Changes to a minibinder against a Phreatobacter stygius cysteine hydrolase

The target was a cysteine hydrolase from Phreatobacter stygius, possibly a single domain of the full protein, and the binder was a helical protein of 75 residues.

Target sequence: MRQPAPLLICCDLQQEYIATGRAHTVRDGDAALGACGRLLSAWRDGMWPIVHLKRVARAAWFNPASSLTDWIPGWRPQPGELIFEHPLPSAYSSPRFADYLANLGPLDCFVMGFSLEETILSTAIEGFHRGQRLICISDAVAGSRPREDADPDAYLTTLIGLVARFAEIQTEEQALAAVG

Starting binder: MSLRDLLDRLRALFPDDPEFRAAVDRIPRYFQRMYGPGLDFDAPLDDLSRFGYGPEVYFFYAENLIARYAERRRR

The predicted pose of the binder on its target:
């Protein structure tokens, strides 16, 4: 019996999330990007499939006219890697992404990128309901800064806990072992 | 028509773009990882459905690449 293929899903590695002092700015984005880079290298070396999600909307945020909607330099898709644009937080708001997954055999869908509370959480919830096996790579994700009176570490722990209700959680090390 | 025929036609769409050719040449490697070593690129497309991966997957990759590189050439 054939083992599920490991698909890497890069969520919204876009400048909006790393720009200083914005509503969507993630906490510890540099560390998450470092992990994303190592995971991308491993998937590319293994010739395993890679999907890049790009949040693009006719809205105040993620507008195609904004340079902040652009990919983060150094984390751009490479030739042969798929790109799906999605207007709402769930990746499944891209009908082409949903159709792509539906036409594949068994998949282990590894999820990394931004943000924990929007694209990752909403995609985990919807993927669970659709019967997709999602694995969130906890070292390679980031969420926004909580309100000033909240404990940022407790906030991050809570977000991971919510995602864990709908998806598996693995470390970068565990995910790398799956493709090595 | 075979997967090889489709890949040859795709490669020919932007003959002066070596980056596009490189992207197209990655598709067969992804298919071998997804379908396994039994994939026959010269078999009719209808035979691919027997492995649980239909010819529709090719069109997702082709469509994605065409849109991306057609947009680049307009600029």
């Amino acid at each position: 019996m054939r083992q599920p293929a490991p698909l890497l899903i890069c969520c919204d590695l876009q400048q909006e999330y790393i720009a200083t002092g914005r509503a969507h700015t993630v906490r510890d984005g540099d560390a998450a990007l470092g992990a994303c880079g190592r995971l991308l290298s491993a998937w590319r070396d293994g010739m395993w499939p890679i999907v890049h999600l790009k949040r693009v909307a006719r809205a105040a945020w993620f507008n195609p006219a904004s340079s902040l909607t652009d990919w983060i330099p150094g984390w751009r898709p490479q030739p042969g890697e798929l790109i799906f644009e999605h207007p709402l937080p769930s990746a499944y708001s891209s009908p082409r992404f949903a159709d792509y997954l539906a036409n594949l055999g068994p998949l282990d869908c590894f999820v990394m990128g931004f943000s924990l509370e929007e694209t990752i959480l909403s995609t985990a919830i919807e993927g669970f309901h659709r019967g997709q096996r999602l694995i969130c790579i906890s070292d390679a994700v980031a969420g926004s800064r909580p309100r000033e009176d909240a404990d940022p570490d407790a906030y991050l722990t809570t977000l991971i806990g919510l995602v864990a209700r709908f998806a598996e959680i693995q470390t970068e090390e565990q995910a790398l072992a799956a493709v090595g | 028509m075979s997967l090889r025929d489709l890949l040859d036609r795709l490669r020919a769409l932007f003959p002066d773009d070596p980056e596009f050719r490189a992207a197209v040449d990655r598709i067969p490697r992804y298919f071998q990882r997804m379908y396994g070593p039994g994939l026959d690129f010269d078999a009719p497309l209808d035979d691919l459905s027997r492995f649980g991966y239909g010819p529709e997957v090719y069109f997702f990759y082709a469509e994605n690449l065409i849109a991306r590189y057609a947009e680049r050439r307009r600029r």

The site on the target comprised the stretch from G46 to P49, a loop from P77 to E81, the strand from L82 to F84, a helix carrying R96, Y100 and N103, and the loop residues R2, L104 and G105. The binder faced it mainly with helices 2 and 4. All structures and binding outcomes here were computed, and none was measured. Each candidate was made from the running best and compared with it, and every change was to the binder.

The first candidate was A23S, in helix 2, where the alanine rested against target P79. Note on A23S: predicted binding went down sharply. The variant could not be placed reliably on the target. A hydroxyl may have been a poor neighbour for the nonpolar proline ring, and serine also favors a helix less than alanine does.

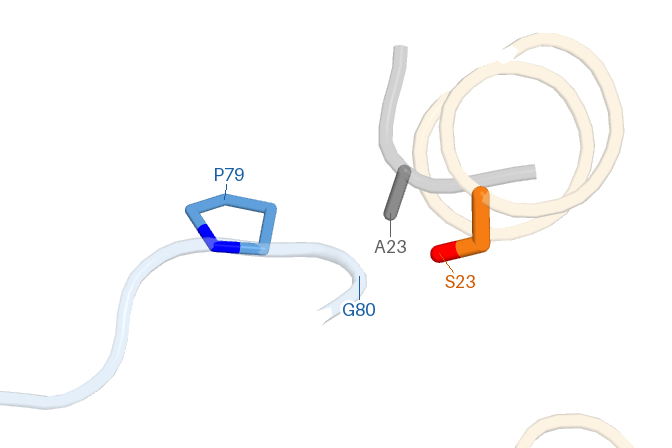
A23S beside target P79 and G80, with the old side chain gray, the new one orange and target residues blue. Here and below, any dashes link polar atoms that lie close in one sampled model; the discussion ignores those that don't recur across predictions.

Next came F60A+N64Y, both in helix 4. F60 lay against target R96, D99, Y100 and N103, while N64 touched L82 and hydrogen-bonded to the backbone of I83. Summary for F60A+N64Y: a large predicted setback. No dependable complex emerged. Removing a broad ring and replacing a small amide with a bulky one could each have hurt, and their effects could not be separated.

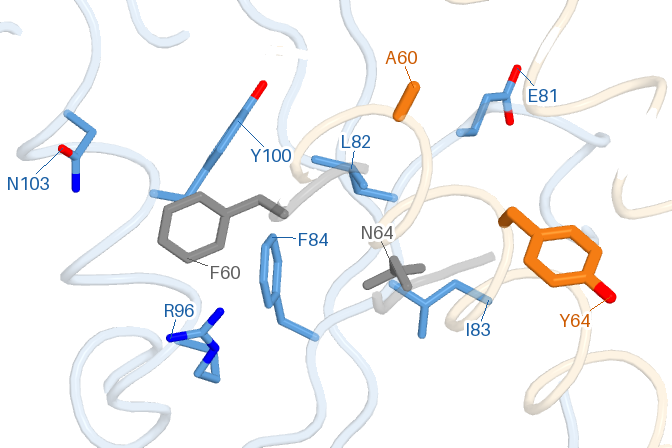
F60A+N64Y laid onto the earlier pose, with target L82, I83, F84, R96, Y100 and N103.

M34Q changed a helix 2 methionine that sat against target P49. The M34Q variant was predicted to bind far worse, and its position on the target was uncertain. Glutamine is about as long as methionine, so its polarity was the likelier problem on this nonpolar patch.

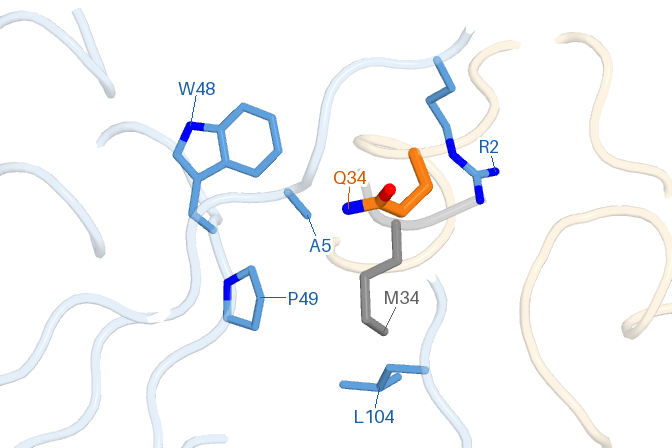
M34Q laid onto the earlier pose, near target R2, W48, P49 and L104.

A change was then made in helix 4: L65E, at a leucine that only grazed target G80. The predicted outcome for binding was an improvement. E65 hydrogen-bonded to the G80 backbone, probably making better use of an exposed peptide group than leucine could. Binder M34 also reached target L104, F60 traded N103 for F84, N64 moved its hydrogen bond from I83 to E81, and A23 eased away from P79. L65E was carried into the running best.

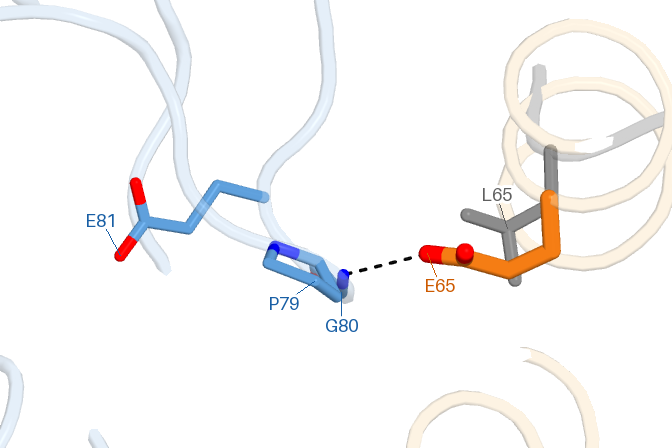
L65E beside target P79, G80 and E81.

F60E replaced the ring that now contacted target F84, R96, D99 and Y100. Note on F60E: predicted binding fell steeply. E60 formed a salt bridge with R96 and still touched F84, but no longer met D99 or Y100. Binder Y35 gained a hydrogen bond to the target G105 backbone. In this setting, the charge pair apparently did not make up for the lost aromatic surface.

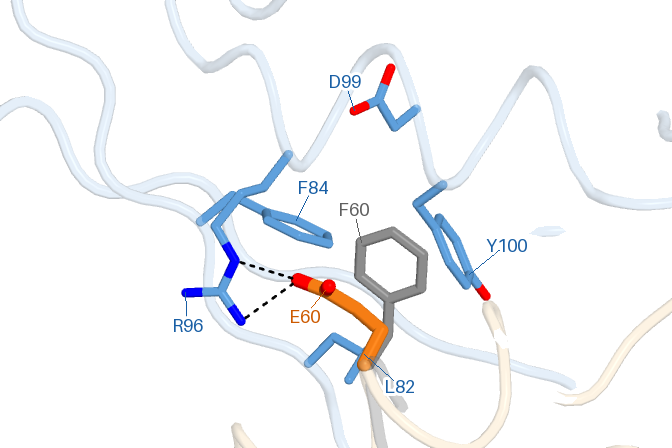
F60E among target L82, F84, R96, D99 and Y100.

N64Q lengthened an asparagine that touched target L82 and hydrogen-bonded to the E81 backbone. Summary for N64Q: a major setback in predicted binding. The complex was too uncertain for its contacts to be read. Since the amide was retained, the extra methylene may simply have been too much for a close fit against the target's backbone.

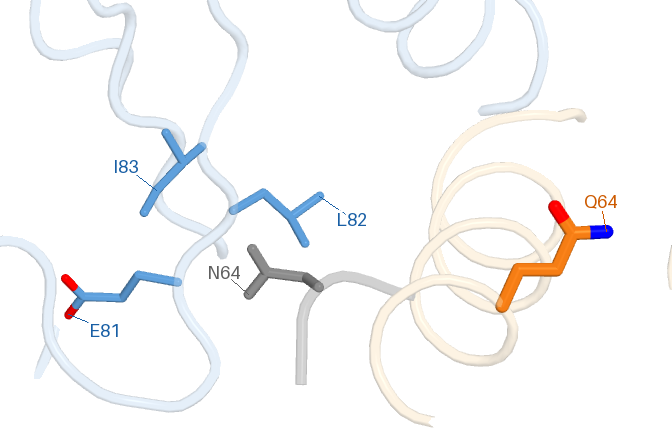
N64Q laid onto the earlier pose, alongside target E81, L82 and I83.

M34D altered the methionine now lying against target P49 and L104, whose backbone also hydrogen-bonded to R2. The M34D variant was expected to bind much worse, and it found no reliable placement. A short, charged side chain would cover these nonpolar residues poorly and be costly to shield from water, consistent with the glutamine result.

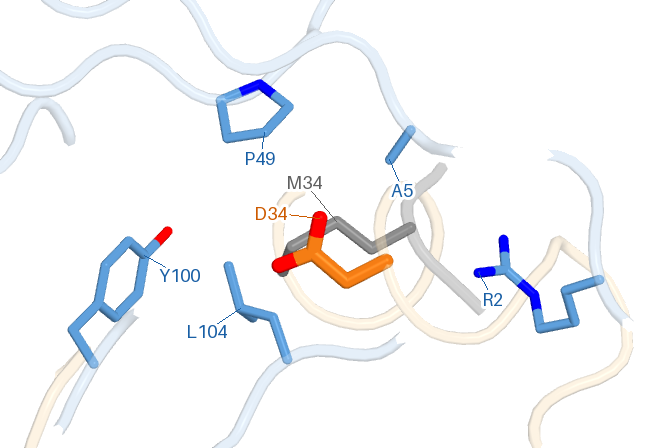
M34D laid onto the earlier pose, near target R2, P49, Y100 and L104.

Another change was made to the binder: A23H, where the alanine now only brushed target P79 and G80. The computed outcome for binding was a large decline, with no trustworthy arrangement of the two proteins. Taken with serine, this suggested that the spot suited a small nonpolar residue, however light its contact.

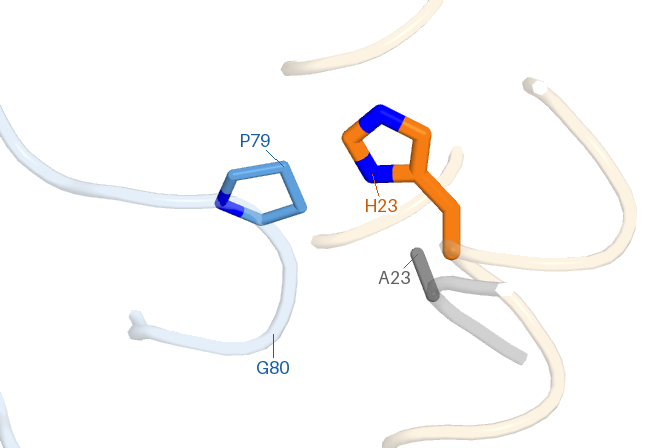
A23H laid onto the earlier pose, beside target P79 and G80.

R29I replaced a helix 2 arginine that leaned on target M47. Note on R29I: predicted binding went up. I29 kept the M47 contact, while binder R33 lost its own. A compact hydrocarbon was plausibly a better partner for methionine than a flexible, charged chain, although the contacts alone did not explain the gain. R29I joined L65E in the running best.

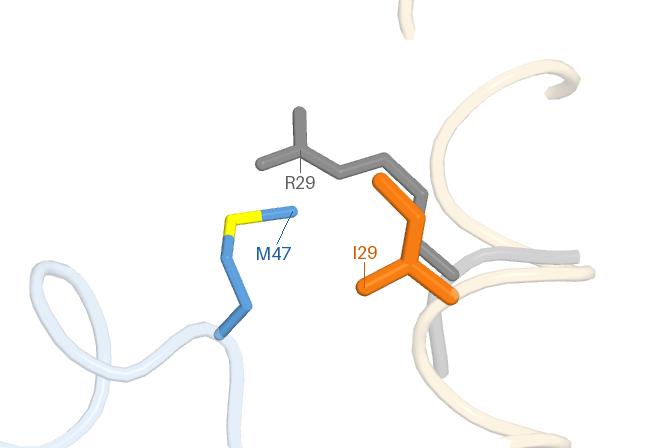
R29I next to target M47.

Y30R changed a helix 2 tyrosine spread across target M47, W48, P49 and G80. Summary for Y30R: a predicted setback. R30 touched only G80, hydrogen-bonding to its backbone. Binder R33 returned to M47, but R68 lost its hydrogen bonds to the target Q78 and E81 backbone. Arginine seemed unable to fill the nonpolar surface as the flat ring had.

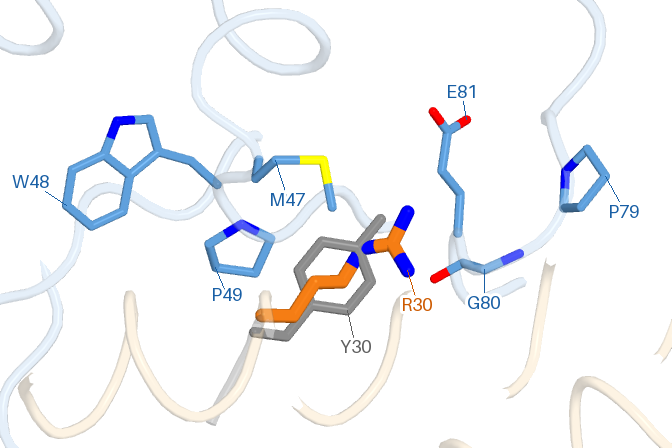
Y30R with target M47, W48, P49, P79, G80 and E81.

Y30R+F60E exchanged two rings for charges, the tyrosine over target M47, W48, P49 and G80, and the phenylalanine against F84, R96, D99 and Y100. The Y30R+F60E variant was predicted to bind far worse. It could not be positioned with confidence. Each change had been unfavorable alone, and together they probably weakened the hold of both helices.

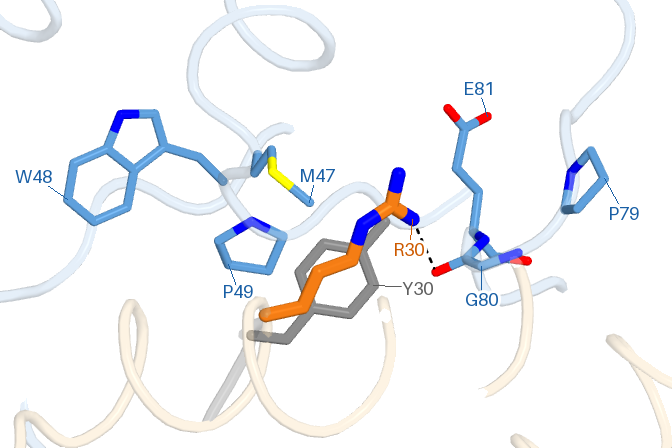
Y30R from Y30R+F60E, near target M47, W48, P49 and G80.

The change N64Q was made again, now with I29 present and the asparagine still engaging target E81 and L82. The predicted outcome for binding was a steep decline. Once more no dependable complex formed, which supported the idea that side-chain length mattered here.

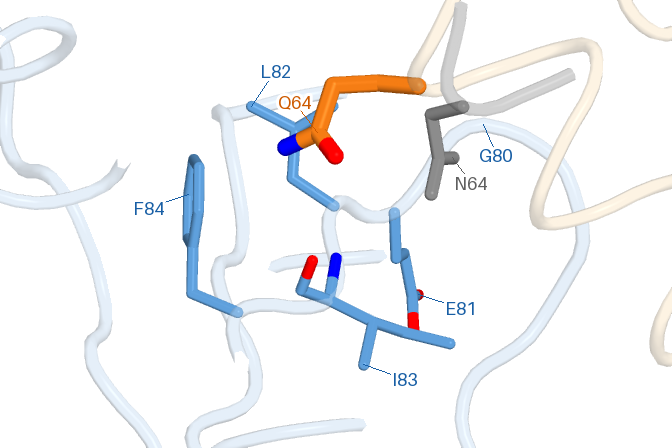
N64Q laid onto the earlier pose, with target G80, E81, L82, I83 and F84.

M34L+F60E altered the methionine on target P49 and L104 together with the phenylalanine on F84, R96, D99 and Y100. Note on M34L+F60E: predicted binding rose. L34 kept both nonpolar contacts. E60 formed the R96 salt bridge and touched F84, and this time it also stayed against Y100. Binder Y35 and N64 gained hydrogen bonds to the target backbone at N103 and I83, respectively.

Leucine may have settled the interface so that glutamate could serve well. However, M34L was never tried alone, and the lone F60E candidate had lacked I29, so neither change could take the credit. Both were carried into the running best.

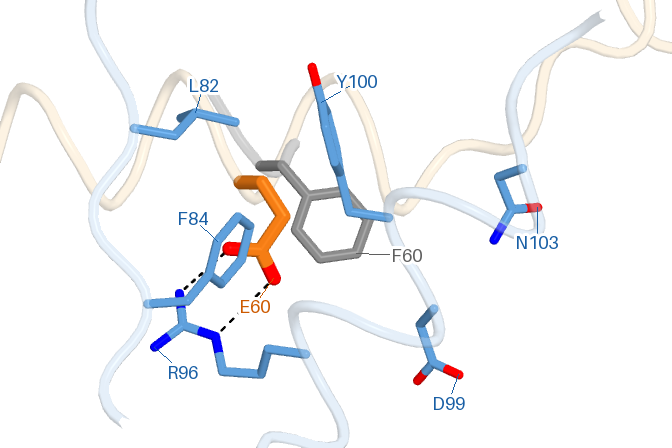
F60E from M34L+F60E, among target F84, R96, D99, Y100 and N103.

S2T+E65L paired a change at a loop serine, which had no lasting target contact, with a return to leucine at the glutamate bonded to target G80. Summary for S2T+E65L: a large predicted setback. The binder adopted a different pose, in which neither T2 nor L65 held onto the target. Loss of the G80 hydrogen bond was the likelier cause, given the earlier L65E result, though S2T could not be excluded.

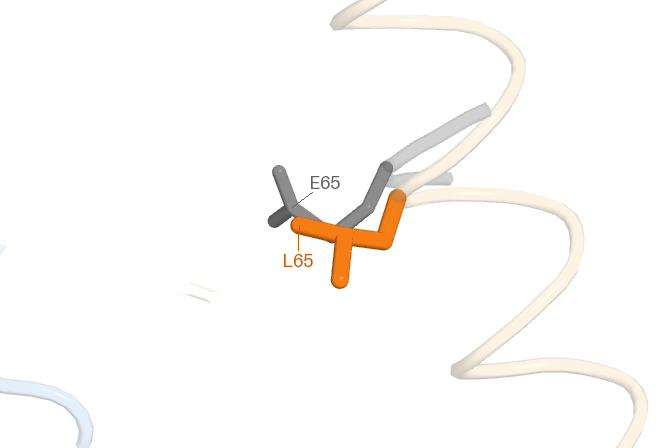
E65L with the old binder laid onto the new pose, and no target residue close enough to draw.

P28A+Y30R changed a helix 2 proline without steady target contact and the tyrosine covering target M47, W48, P49 and G80. The P28A+Y30R variant was computed to bind much worse. A28 stayed clear of the target. R30 touched M47 and W48 and hydrogen-bonded to the W48 and G80 backbone, but missed P49. Binder E65 gained contact with target P79, while V57 and E60 lost Y100. New hydrogen bonds again seemed a poor substitute for the ring, though the proline change may have contributed.

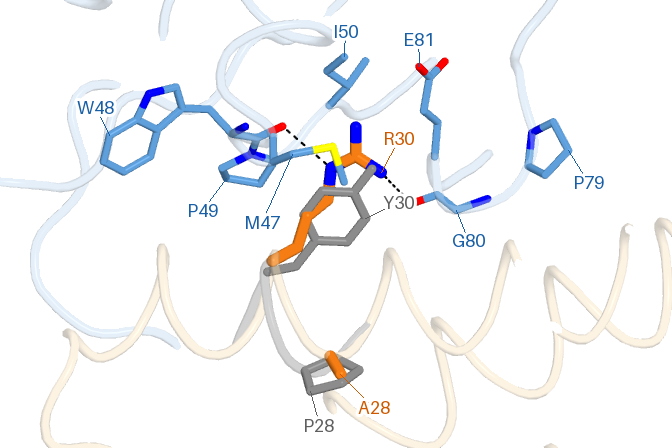
P28A+Y30R with target M47, W48, P49, P79 and G80.

A change was made in helix 1: L6R, at a leucine with no regular target contact. The predicted outcome for binding was a large decline, and the binder's placement became unreliable. Interface contacts offered no explanation. The leucine may have helped hold the binder's own helices together.

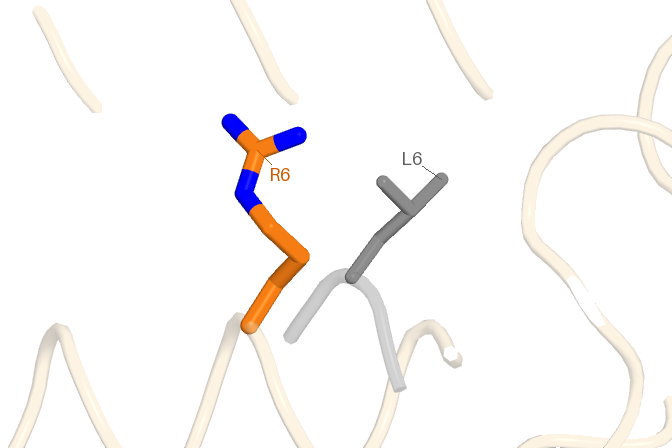
L6R, with no target residue close enough to draw.

Y30R+N64Q replaced the tyrosine on target M47, W48, P49 and G80, and the asparagine that touched L82 and bonded to the E81 and I83 backbone. Note on Y30R+N64Q: predicted binding dropped sharply. R30 touched only G80, and Q64 kept L82 and the I83 bond but lost E81. Binder G54 gained a backbone hydrogen bond with target N103, while Y35 lost its bond there, E19 left P79, and E60 lay less closely against R96. Both changes had been unfavorable alone, and both probably contributed.

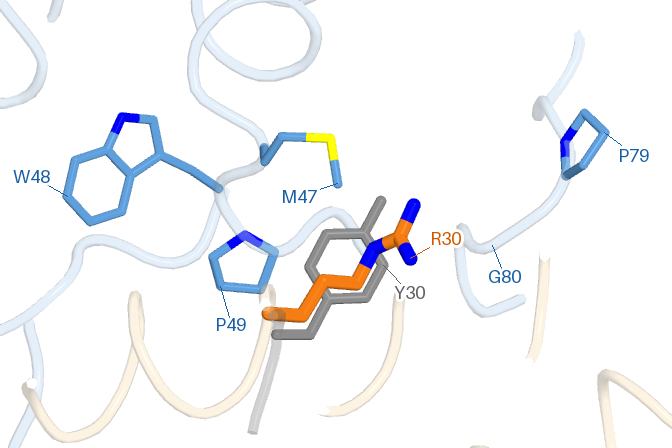
Y30R from Y30R+N64Q, with target M47, W48, P49, P79 and G80.

The best design overall carried R29I+M34L+F60E+L65E. It was predicted to bind far better than the starting binder, with a confidently modelled interface.

Final binder: MSLRDLLDRLRALFPDDPEFRAAVDRIPIYFQRLYGPGLDFDAPLDDLSRFGYGPEVYFEYAENEIARYAERRRR

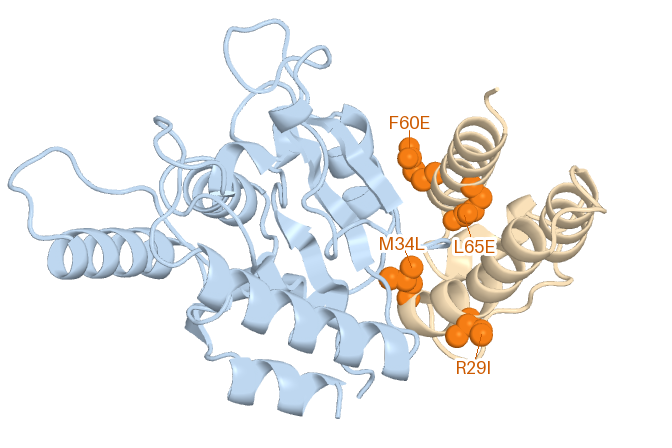
The whole final complex, with the target pale blue, the binder pale orange and the side chains that differ from the start as orange spheres.

On binder helix 2, the predictions favored nonpolar cover for the target's M47, W48, P49 and L104: isoleucine at 29, the tyrosine ring at 30, and leucine or methionine at 34. Position 23, beside target P79, did best as alanine. On helix 4 they favored polar groups that fitted the target's backbone, with asparagine at 64 for E81 and I83, and glutamate at 65 for G80. Glutamate at 60, paired with target R96 and touching F84 and Y100, was favored only alongside L34 and I29.

Several binder residues in the final interface were never varied, so their preferences remained untested. R26, R33, Y35 and R68 hydrogen-bonded to the target's backbone, V57 and Y61 lay against its Y100, and E63 formed a salt bridge with its R96.

The predictions argued against serine or histidine at 23, arginine at 30, polar or charged residues at 34, longer side chains at 64, leucine at 65, and arginine in place of L6. Overall, they favored keeping the target's nonpolar surface covered, with hydrogen bonds and salt bridges added where that cover was preserved.